Design review of an antibody Fv against Hfq

The target was the RNA-binding protein Hfq from unclassified Cyanobacteriota, possibly a single domain of it: MELSPGIPSVRQLQAIIREQRLIELKLVVGEVLKGQLVWQDNLFLNLRSEGQSYMVSRLAIAYIQLL

The starting Fv, with VH and VL each numbered sequentially: VH: EVQLVESGGGLVQPGGSLRLSCAASGFTLSDYYMHWVRQAPGKGLEWVAYIDSELDKKYYADSVKGRFTISADTSKNTAYLQMNSLRAEDTAVYYCAREAKNYYGPDVYFDYWGQGTLVTVSS VL: DIQMTQSPSSLSASVGDRVTITCRASQSINNYLAWYQQKPGKAPKLLIYSTSNLQSGVPSRFSGSRSGTDFTLTISSLQPEDFATYYCQQFGRPLTVTFGQGTKVEIK

Structure prediction before any mutation:
């Protein structure tokens, strides 16, 4: 499924990527990752955290906090 | 099909003000980042500003901060550049440009440009 | 601030020549570099985005590459319609767009 700019979360996540905003991802398993988003697709967000790159499943995210 | 038409250019004295318009057709303006880029006569391209009209986020080149304001009216599918405190070095052809969609990464490049409108700042 | 230094500022070449234009970034940047062609009295036209991706409708004789902070536009066999001014463009911190100063390609 292709991403659509009409979906508010896709638009906001793209702005976060573009602006290189520092964010916090709370995963449904309880783990917290802090970093910057690099890209997104229909399944994953790519987060750079402490020099490491994570492909985080969209379904694994409980919430995203802008820092 | 996709068209960007700039208007509002003209001759203005130093210290004056001018408002440029960029009328978009063939696409919904709020779906794209819109930019202004200028080119002084015989010179290269200089980026001026961009707007995300959906999230109301605006960014400016240092050379125009505090003097220029970018805006958009989504009901008219039109972007604007309000230019105040104009100086001779602001003399240029002003283009509006549509940033190509990149839903996956932060690449910025312009797939459509208007024809440009000339602003001359002269005594 | 990131500065883009484009070289040469002008060149003369014959039809059929291989032409190379370079943009150097003052600091390391990502692959977010585009190339534009501009003819007199016209708006710029996108050729290449993200360093090496050819825009739809652009002839395959145009290509882009990178080595460190040096980005290169190559025209493999110059054609009469390729005489124009070429600009590189990057996006980066502090969330601004920067163009190179341009390279004018003239017929010899």
């Amino acid at each position: 499924m292709e991403l659509s700019p009409g979906i508010p979360s896709v638009r906001q996540l793209q702005a976060i990527i573009r602006e290189q905003r520092l964010i916090e991802l709370k995963l449904v398993v309880g783990e917290v990752l802090k970093g910057q988003l690099v890209w997104q697709d229909n399944l994953f967000l790519n987060l750079r955290s402490e020099g490491q790159s994570y492909m985080v499943s969209r379904l694994a995210i409980a919430y995203i906090q802008l820092l | 099909e996709v068209q960007l038409v700039e208007s509002g250019g003209g001759l203005v004295q130093p210290g004056g003000s001018l408002r440029l318009s960029c009328a978009a057709s063939g696409f919904t303006l709020s779906d794209y980042y819109m930019h202004w880029v200028r080119q002084a006569p015989g010179k290269g391209l200089e980026w001026v500003a961009y707007i995300d009209s959906e999230l109301d986020k605006k960014y400016y080149a240092d050379s125009v901060k505090g003097r220029f304001t970018i805006s958009a009216d989504t009901s008219k599918n039109t972007a604007y550049l309000q230019m105040n405190s104009l100086r001779a070095e602001d003399t240029a052809v002003y283009y509006c440009a549509r940033e190509a969609k990149n839903y996956y990464g932060p690449d910025v490049y312009f797939d459509y440009w208007g024809q440009g409108t000339l602003v001359t700042v002269s005594s | 601030d990131i500065q883009m230094t484009q070289s040469p500022s002008s060149l003369s070449a014959s039809v059929g020549d291989r032409v190379t234009i370079t943009c150097r970034a003052s600091q390391s940047i990502n692959n977010y570099l585009a190339w534009y062609q501009q003819k007199p009295g016209k708006a710029p036209k996108l050729l290449i985005y993200s360093t090496s991706n050819l825009q739809s409708g652009v002839p395959s004789r145009f290509s882009g590459s990178r080595s460190g902070t040096d980005f290169t536009l190559t025209i493999s066999s110059l054609q009469p319609e390729d005489f124009a001014t070429y600009y590189c463009q990057q996006f980066g911190r502090p969330l601004t767009v920067t163009f190179g100063q341009g390279t004018k390609v003239e017929i010899k």

All structures and binding outcomes here are computational predictions, and none comes from an assay.

The first step made VH D52->L and Y104->S, and predicted binding went up. The starting design had no reliable pose, but this one did. VH S104 in CDR-H3 formed backbone hydrogen bonds with target Q14 and Q40, while VH L52 in CDR-H2 made no lasting contact. The smaller serine may have let the loop approach the target's strand. Both edits entered the baseline, the best design so far.

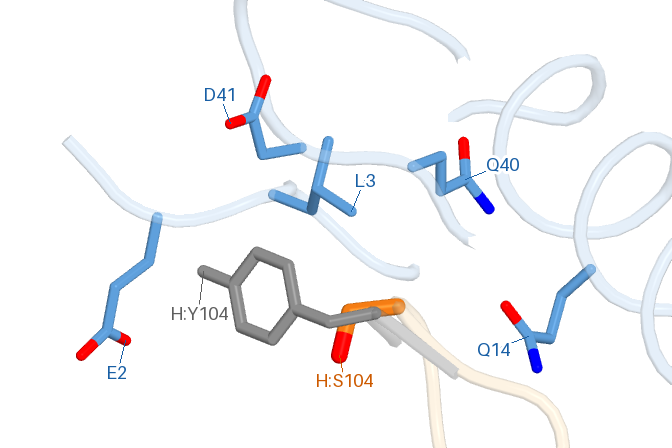
VH Y104->S near target Q14 and Q40, with the old side chain gray, the new one orange and target residues blue. In every panel, a dashed line is a polar contact in that particular model; the text goes by what most predictions agree on, which may be fewer bonds.

Next came VH Y33->A, K101->E, N102->G and S104->Y. Honestly, this mutant looked like a large setback in the model. No dependable pose remained. Alanine removed the CDR-H1 tyrosine that had packed against target R18 and E19 and hydrogen-bonded to the latter, and bulk returned to VH 104. Either could have mattered.

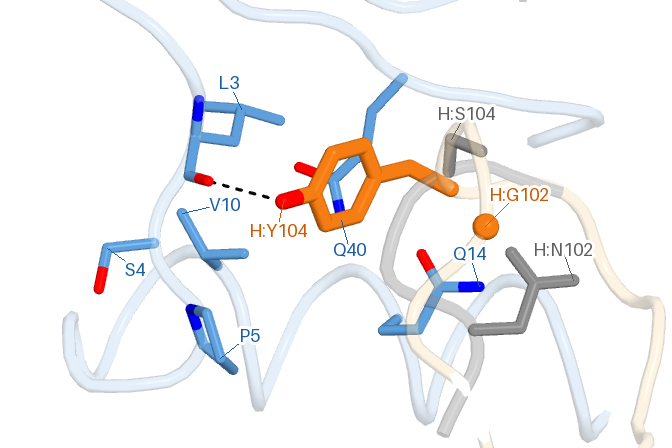
VH S104->Y and N102->G near target Q14 and Q40.

What VH N102->S with S104->R did to predicted binding, relative to the baseline, was reduce it. Both original residues had hydrogen-bonded to target Q14 through their backbones, and the variant had no settled pose. Side chains can influence such bonds indirectly by changing the shape a loop prefers.

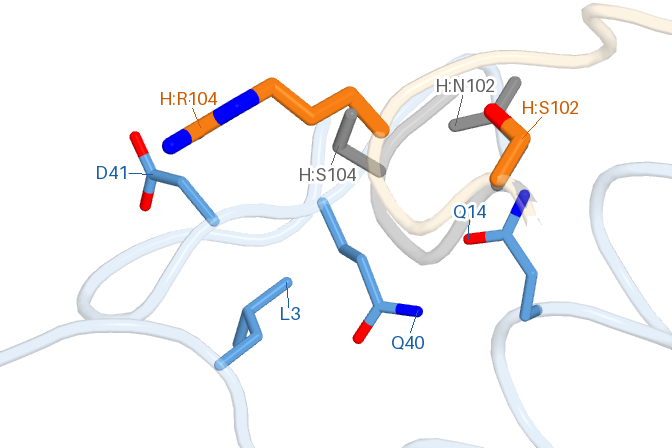
VH S104->R and N102->S near target Q14, Q40 and D41.

With VH Y33->R and E54->P, computed binding went down, and the pose was again uncertain. VH E54 had made no lasting contact, though proline could have distorted CDR-H2. Arginine at VH 33 put a positive charge where the ring had met target R18, plausibly a poor exchange.

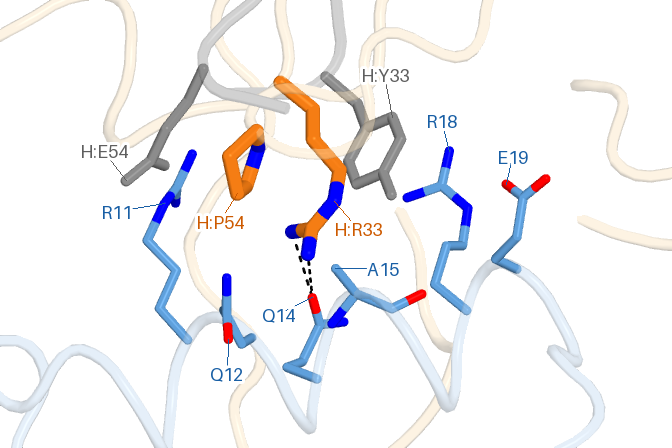
VH Y33->R and E54->P near target R11, R18 and E19.

The VH K101->A, Y103->L mutant looked like an improvement in the model. The pose shifted, and VH A101 touched target P5 where lysine had made no steady contact. VH L103 kept the tyrosine's contacts with target P5, V10 and Q40 and added L3 and S4, suggesting that an aliphatic chain suited this largely nonpolar patch. VH D31 and Y32 also reached target P5, while VH Y33 let go of target E19. This became the baseline.

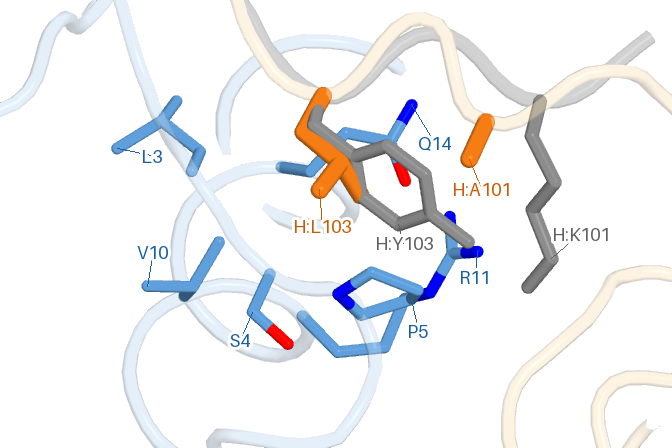
VH Y103->L and K101->A near target L3, S4, P5 and V10.

The following step, VH L55->R with S104->N, sharply reduced predicted binding. VH L55 had rested on target R11 and Q12, whereas arginine only grazed them, perhaps repelled by the like charge. VH N104 added a hydrogen bond to the target Q40 backbone, but VH Y33 lost its hold on target R11 and Q14.

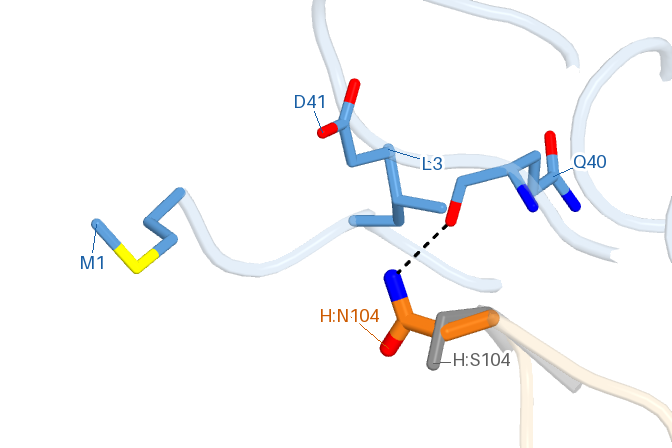
VH S104->N near target L3, Q40 and D41.

With VH Y59->H and L103->E, predicted binding fell steeply. Histidine lost the tyrosine's faint contact with target E19. VH E103 still lay against target L3, P5 and V10, where shielding a charge from water was probably costly. New salt bridges from VH D31 and E54 to target R11 did not compensate.

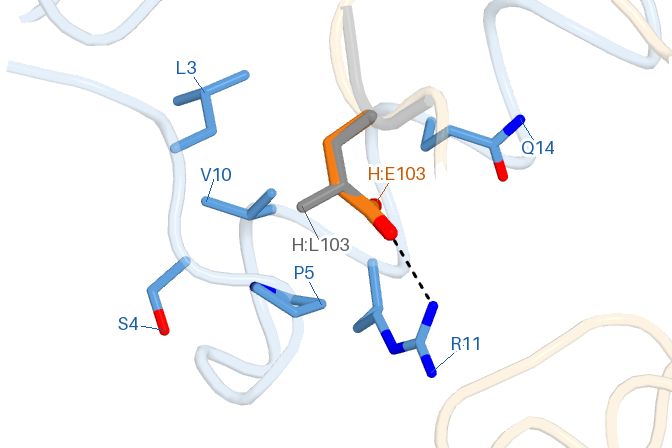
VH L103->E near target L3, P5 and V10.

Then came VH Y33->F and D107->N. Honestly, the mutant looked much worse in the model, and no reliable pose survived. Phenylalanine lacked the hydroxyl for the tyrosine's hydrogen bond to target Q14. Asparagine removed a negative charge from a residue whose backbone had bonded to target R18. Neither loss was tested alone.

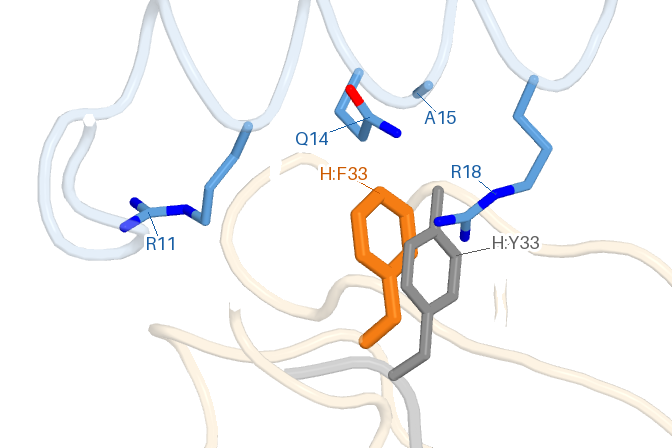
VH Y33->F near target R11, Q14 and R18.

What VH S104->L with P106->L did to computed binding was lower it greatly. VH L104 kept the backbone bond to target Q40 and touched D41. But VH P106 had nestled against target I17 and R18, and its replacement merely brushed I17. VH Y33 and G105 also lost hydrogen bonds to target Q14, so proline may have been shaping the loop.

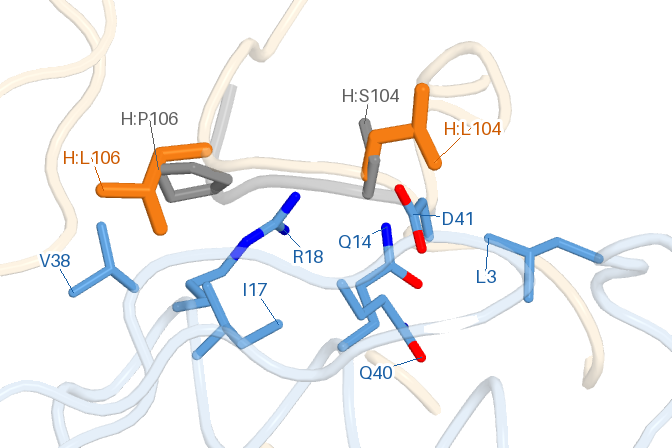
VH S104->L and P106->L near target I17, R18, Q40 and D41.

The next step combined VH E99->D and G105->K with VL R93->P and L95->N, and predicted binding rose. VH D99 kept the salt bridge to target R18. VH K105 skimmed target W39 and lost glycine's backbone bond to Q14, while VH N102 regained one. In CDR-L3, VL P93 stayed against target Q20, and VL N95 met target E19 where leucine had met R18. VH E54 gained a salt bridge to target R11. No single edit could be credited, and all four joined the baseline.

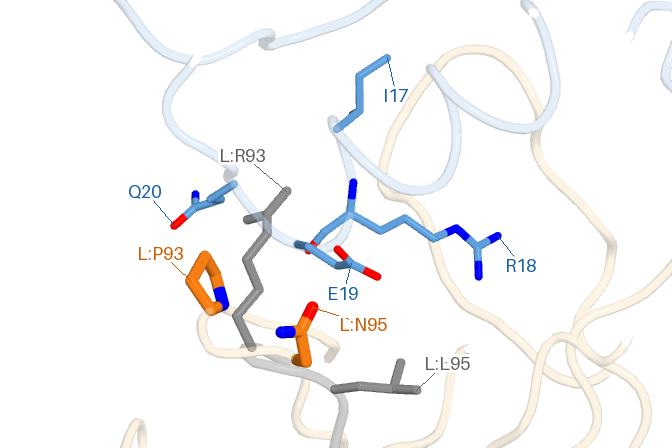
VL R93->P and L95->N near target R18, E19 and Q20.

The VH Y33->E, L55->E mutant looked like a major loss in the model. Tyrosine had lain against target Q14 and R18, and leucine against Q12. With both replaced, no dependable pose emerged. Acids might seem suited to an arginine-bearing helix, but these apparently could not replace the packing.

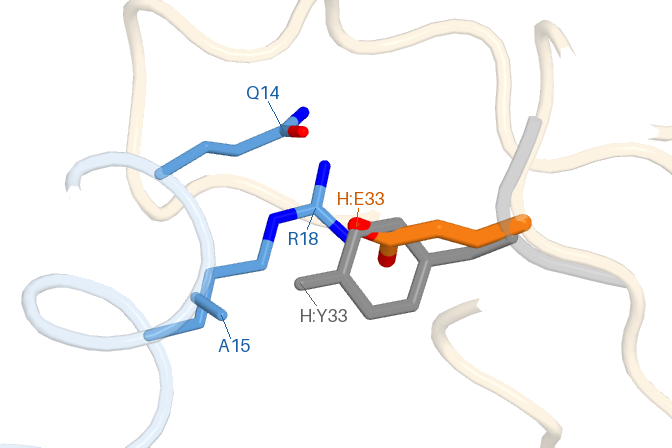
VH Y33->E near target Q14, A15 and R18, with the variant laid onto the earlier design's pose.

Relative to the baseline, VH Y33->R with A101->V cut predicted binding heavily. Valine pressed more closely on target Q14 than alanine had, and VH R33 hydrogen-bonded to that same residue. However, the arginine sat beside target R18, where repulsion may have outweighed these gains.

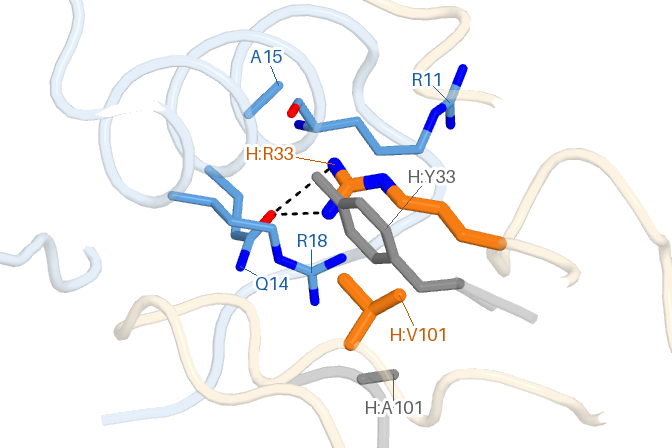
VH Y33->R and A101->V near target Q14 and R18.

With VH N102->D and L103->Y, computed binding dropped a long way. Aspartate lost the backbone bond to target Q14, and VH S104 lost one of its bonds to target Q40. Tyrosine kept leucine's contacts and added target R11 and Q14, so broader contact was not enough. The aspartate or the rigid ring may have disturbed the loop.

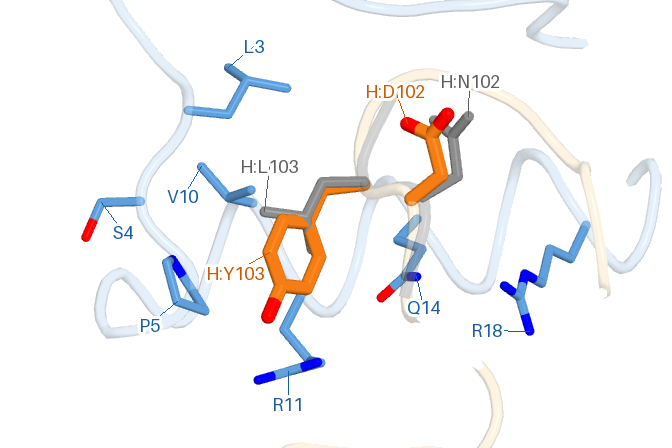
VH L103->Y and N102->D near target P5, V10, R11 and Q14.

Next were VH Y32->F and P106->E. Honestly, this mutant looked far weaker in the model. VH 32 gave up only a marginal contact with target R11. Glutamate at VH 106 traded proline's packing on target I17 and R18 for glancing contacts, and VL N95 left target E19. The loss of proline seemed the likelier cause.

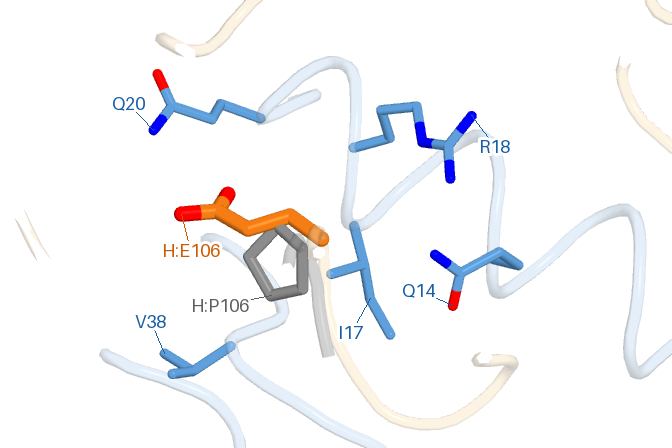
VH P106->E near target Q14, I17, R18 and Q20.

What VH Y59->R, S104->D and P106->G with VL F91->Y did to predicted binding was reduce it severely. VL Y91 kept its packing on target R18 and added a hydrogen bond to that residue's backbone. Against this, VH R59 lost target E19, VH D104 lost serine's extra bond to the target Q40 backbone, and VH G106 scarcely reached target I17 and R18.

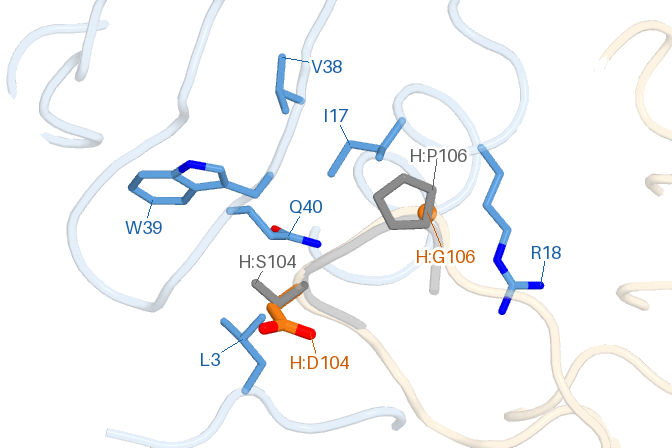
VH S104->D and P106->G near target I17, R18 and Q40.

With VH Y33->R and VL P93->V, predicted binding went far down. Arginine hydrogen-bonded to target Q14 and the R11 backbone, but gave up the ring's packing and again placed like charge near target R18. Valine loosened the VL contact with target Q20, and VH L55 and K57 lost target Q12 and E19, respectively.

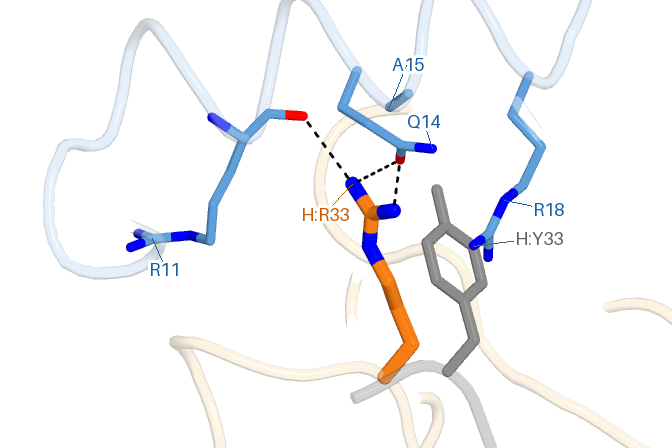
VH Y33->R near target R11, Q14 and R18.

The VH L52->D, L103->M mutant looked like a gain in the model. Restoring the original aspartate turned a faint contact into a salt bridge with target R11, while VH E54 lost its own. Methionine kept leucine's contacts and added target R11 and Q14, as tyrosine had, but its flexibility may have allowed an easier fit. VH K105 also gained a backbone bond to target Q14. The edits were not separated, and both were kept.

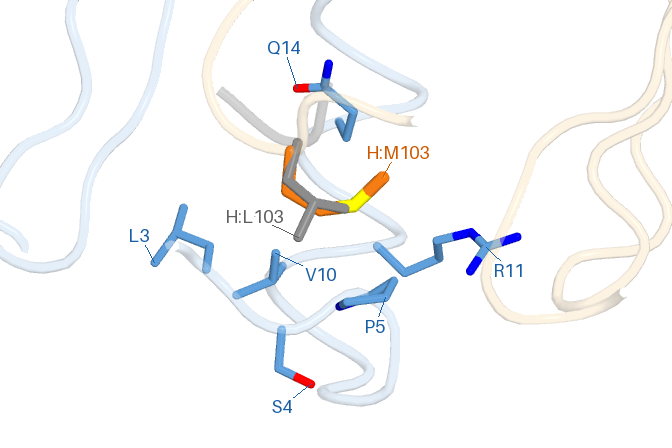
VH L103->M near target L3, P5, V10, R11 and Q14.

That design was the best overall, with a confidently modelled interface and far better predicted binding than the start. It differed by VH E99->D, K101->A, Y103->M, Y104->S and G105->K, and VL R93->P and L95->N.

Its sequence was: VH: EVQLVESGGGLVQPGGSLRLSCAASGFTLSDYYMHWVRQAPGKGLEWVAYIDSELDKKYYADSVKGRFTISADTSKNTAYLQMNSLRAEDTAVYYCARDAANMSKPDVYFDYWGQGTLVTVSS VL: DIQMTQSPSSLSASVGDRVTITCRASQSINNYLAWYQQKPGKAPKLLIYSTSNLQSGVPSRFSGSRSGTDFTLTISSLQPEDFATYYCQQFGPPNTVTFGQGTKVEIK

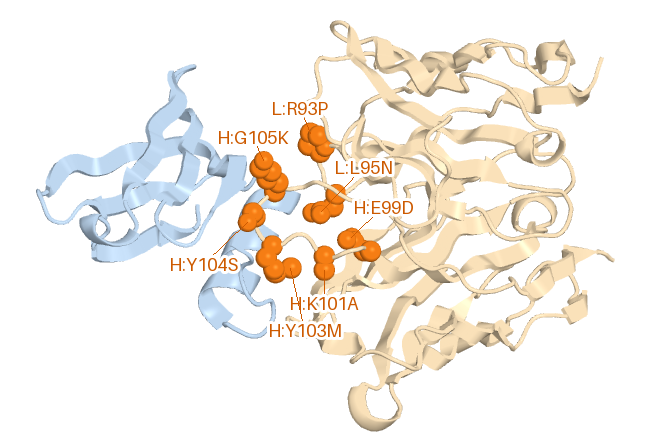
The whole final complex, with the target pale blue, the binder pale orange and side chains differing from the start as orange spheres.

Since edits always came in groups, the preferences at individual positions are inferences. The predictions favored a nonpolar, nonaromatic chain at VH 103, leucine or methionine, against target L3, P5 and V10. They also favored a CDR-H3 able to bond through its backbone to target Q14 and Q40, with asparagine at VH 102, serine at VH 104 and proline at VH 106 against target I17.

Along the target's helix, they favored acids at VH 52 and 99 for target R11 and R18, with VH Y33 and VL F91 packed against the latter and VH L55 against target R11 and Q12. VH K57 and Y59 supplied a salt bridge and a hydrogen bond to target E19, while VL N95 and P93 covered target E19 and Q20.

The predictions argued against positive charge at VH 33 or 55 beside the target's arginines, and against an acid at VH 103 on the nonpolar patch. Every variant that replaced VH Y33, N102, S104 or P106 was predicted to bind worse, even when it gained contacts.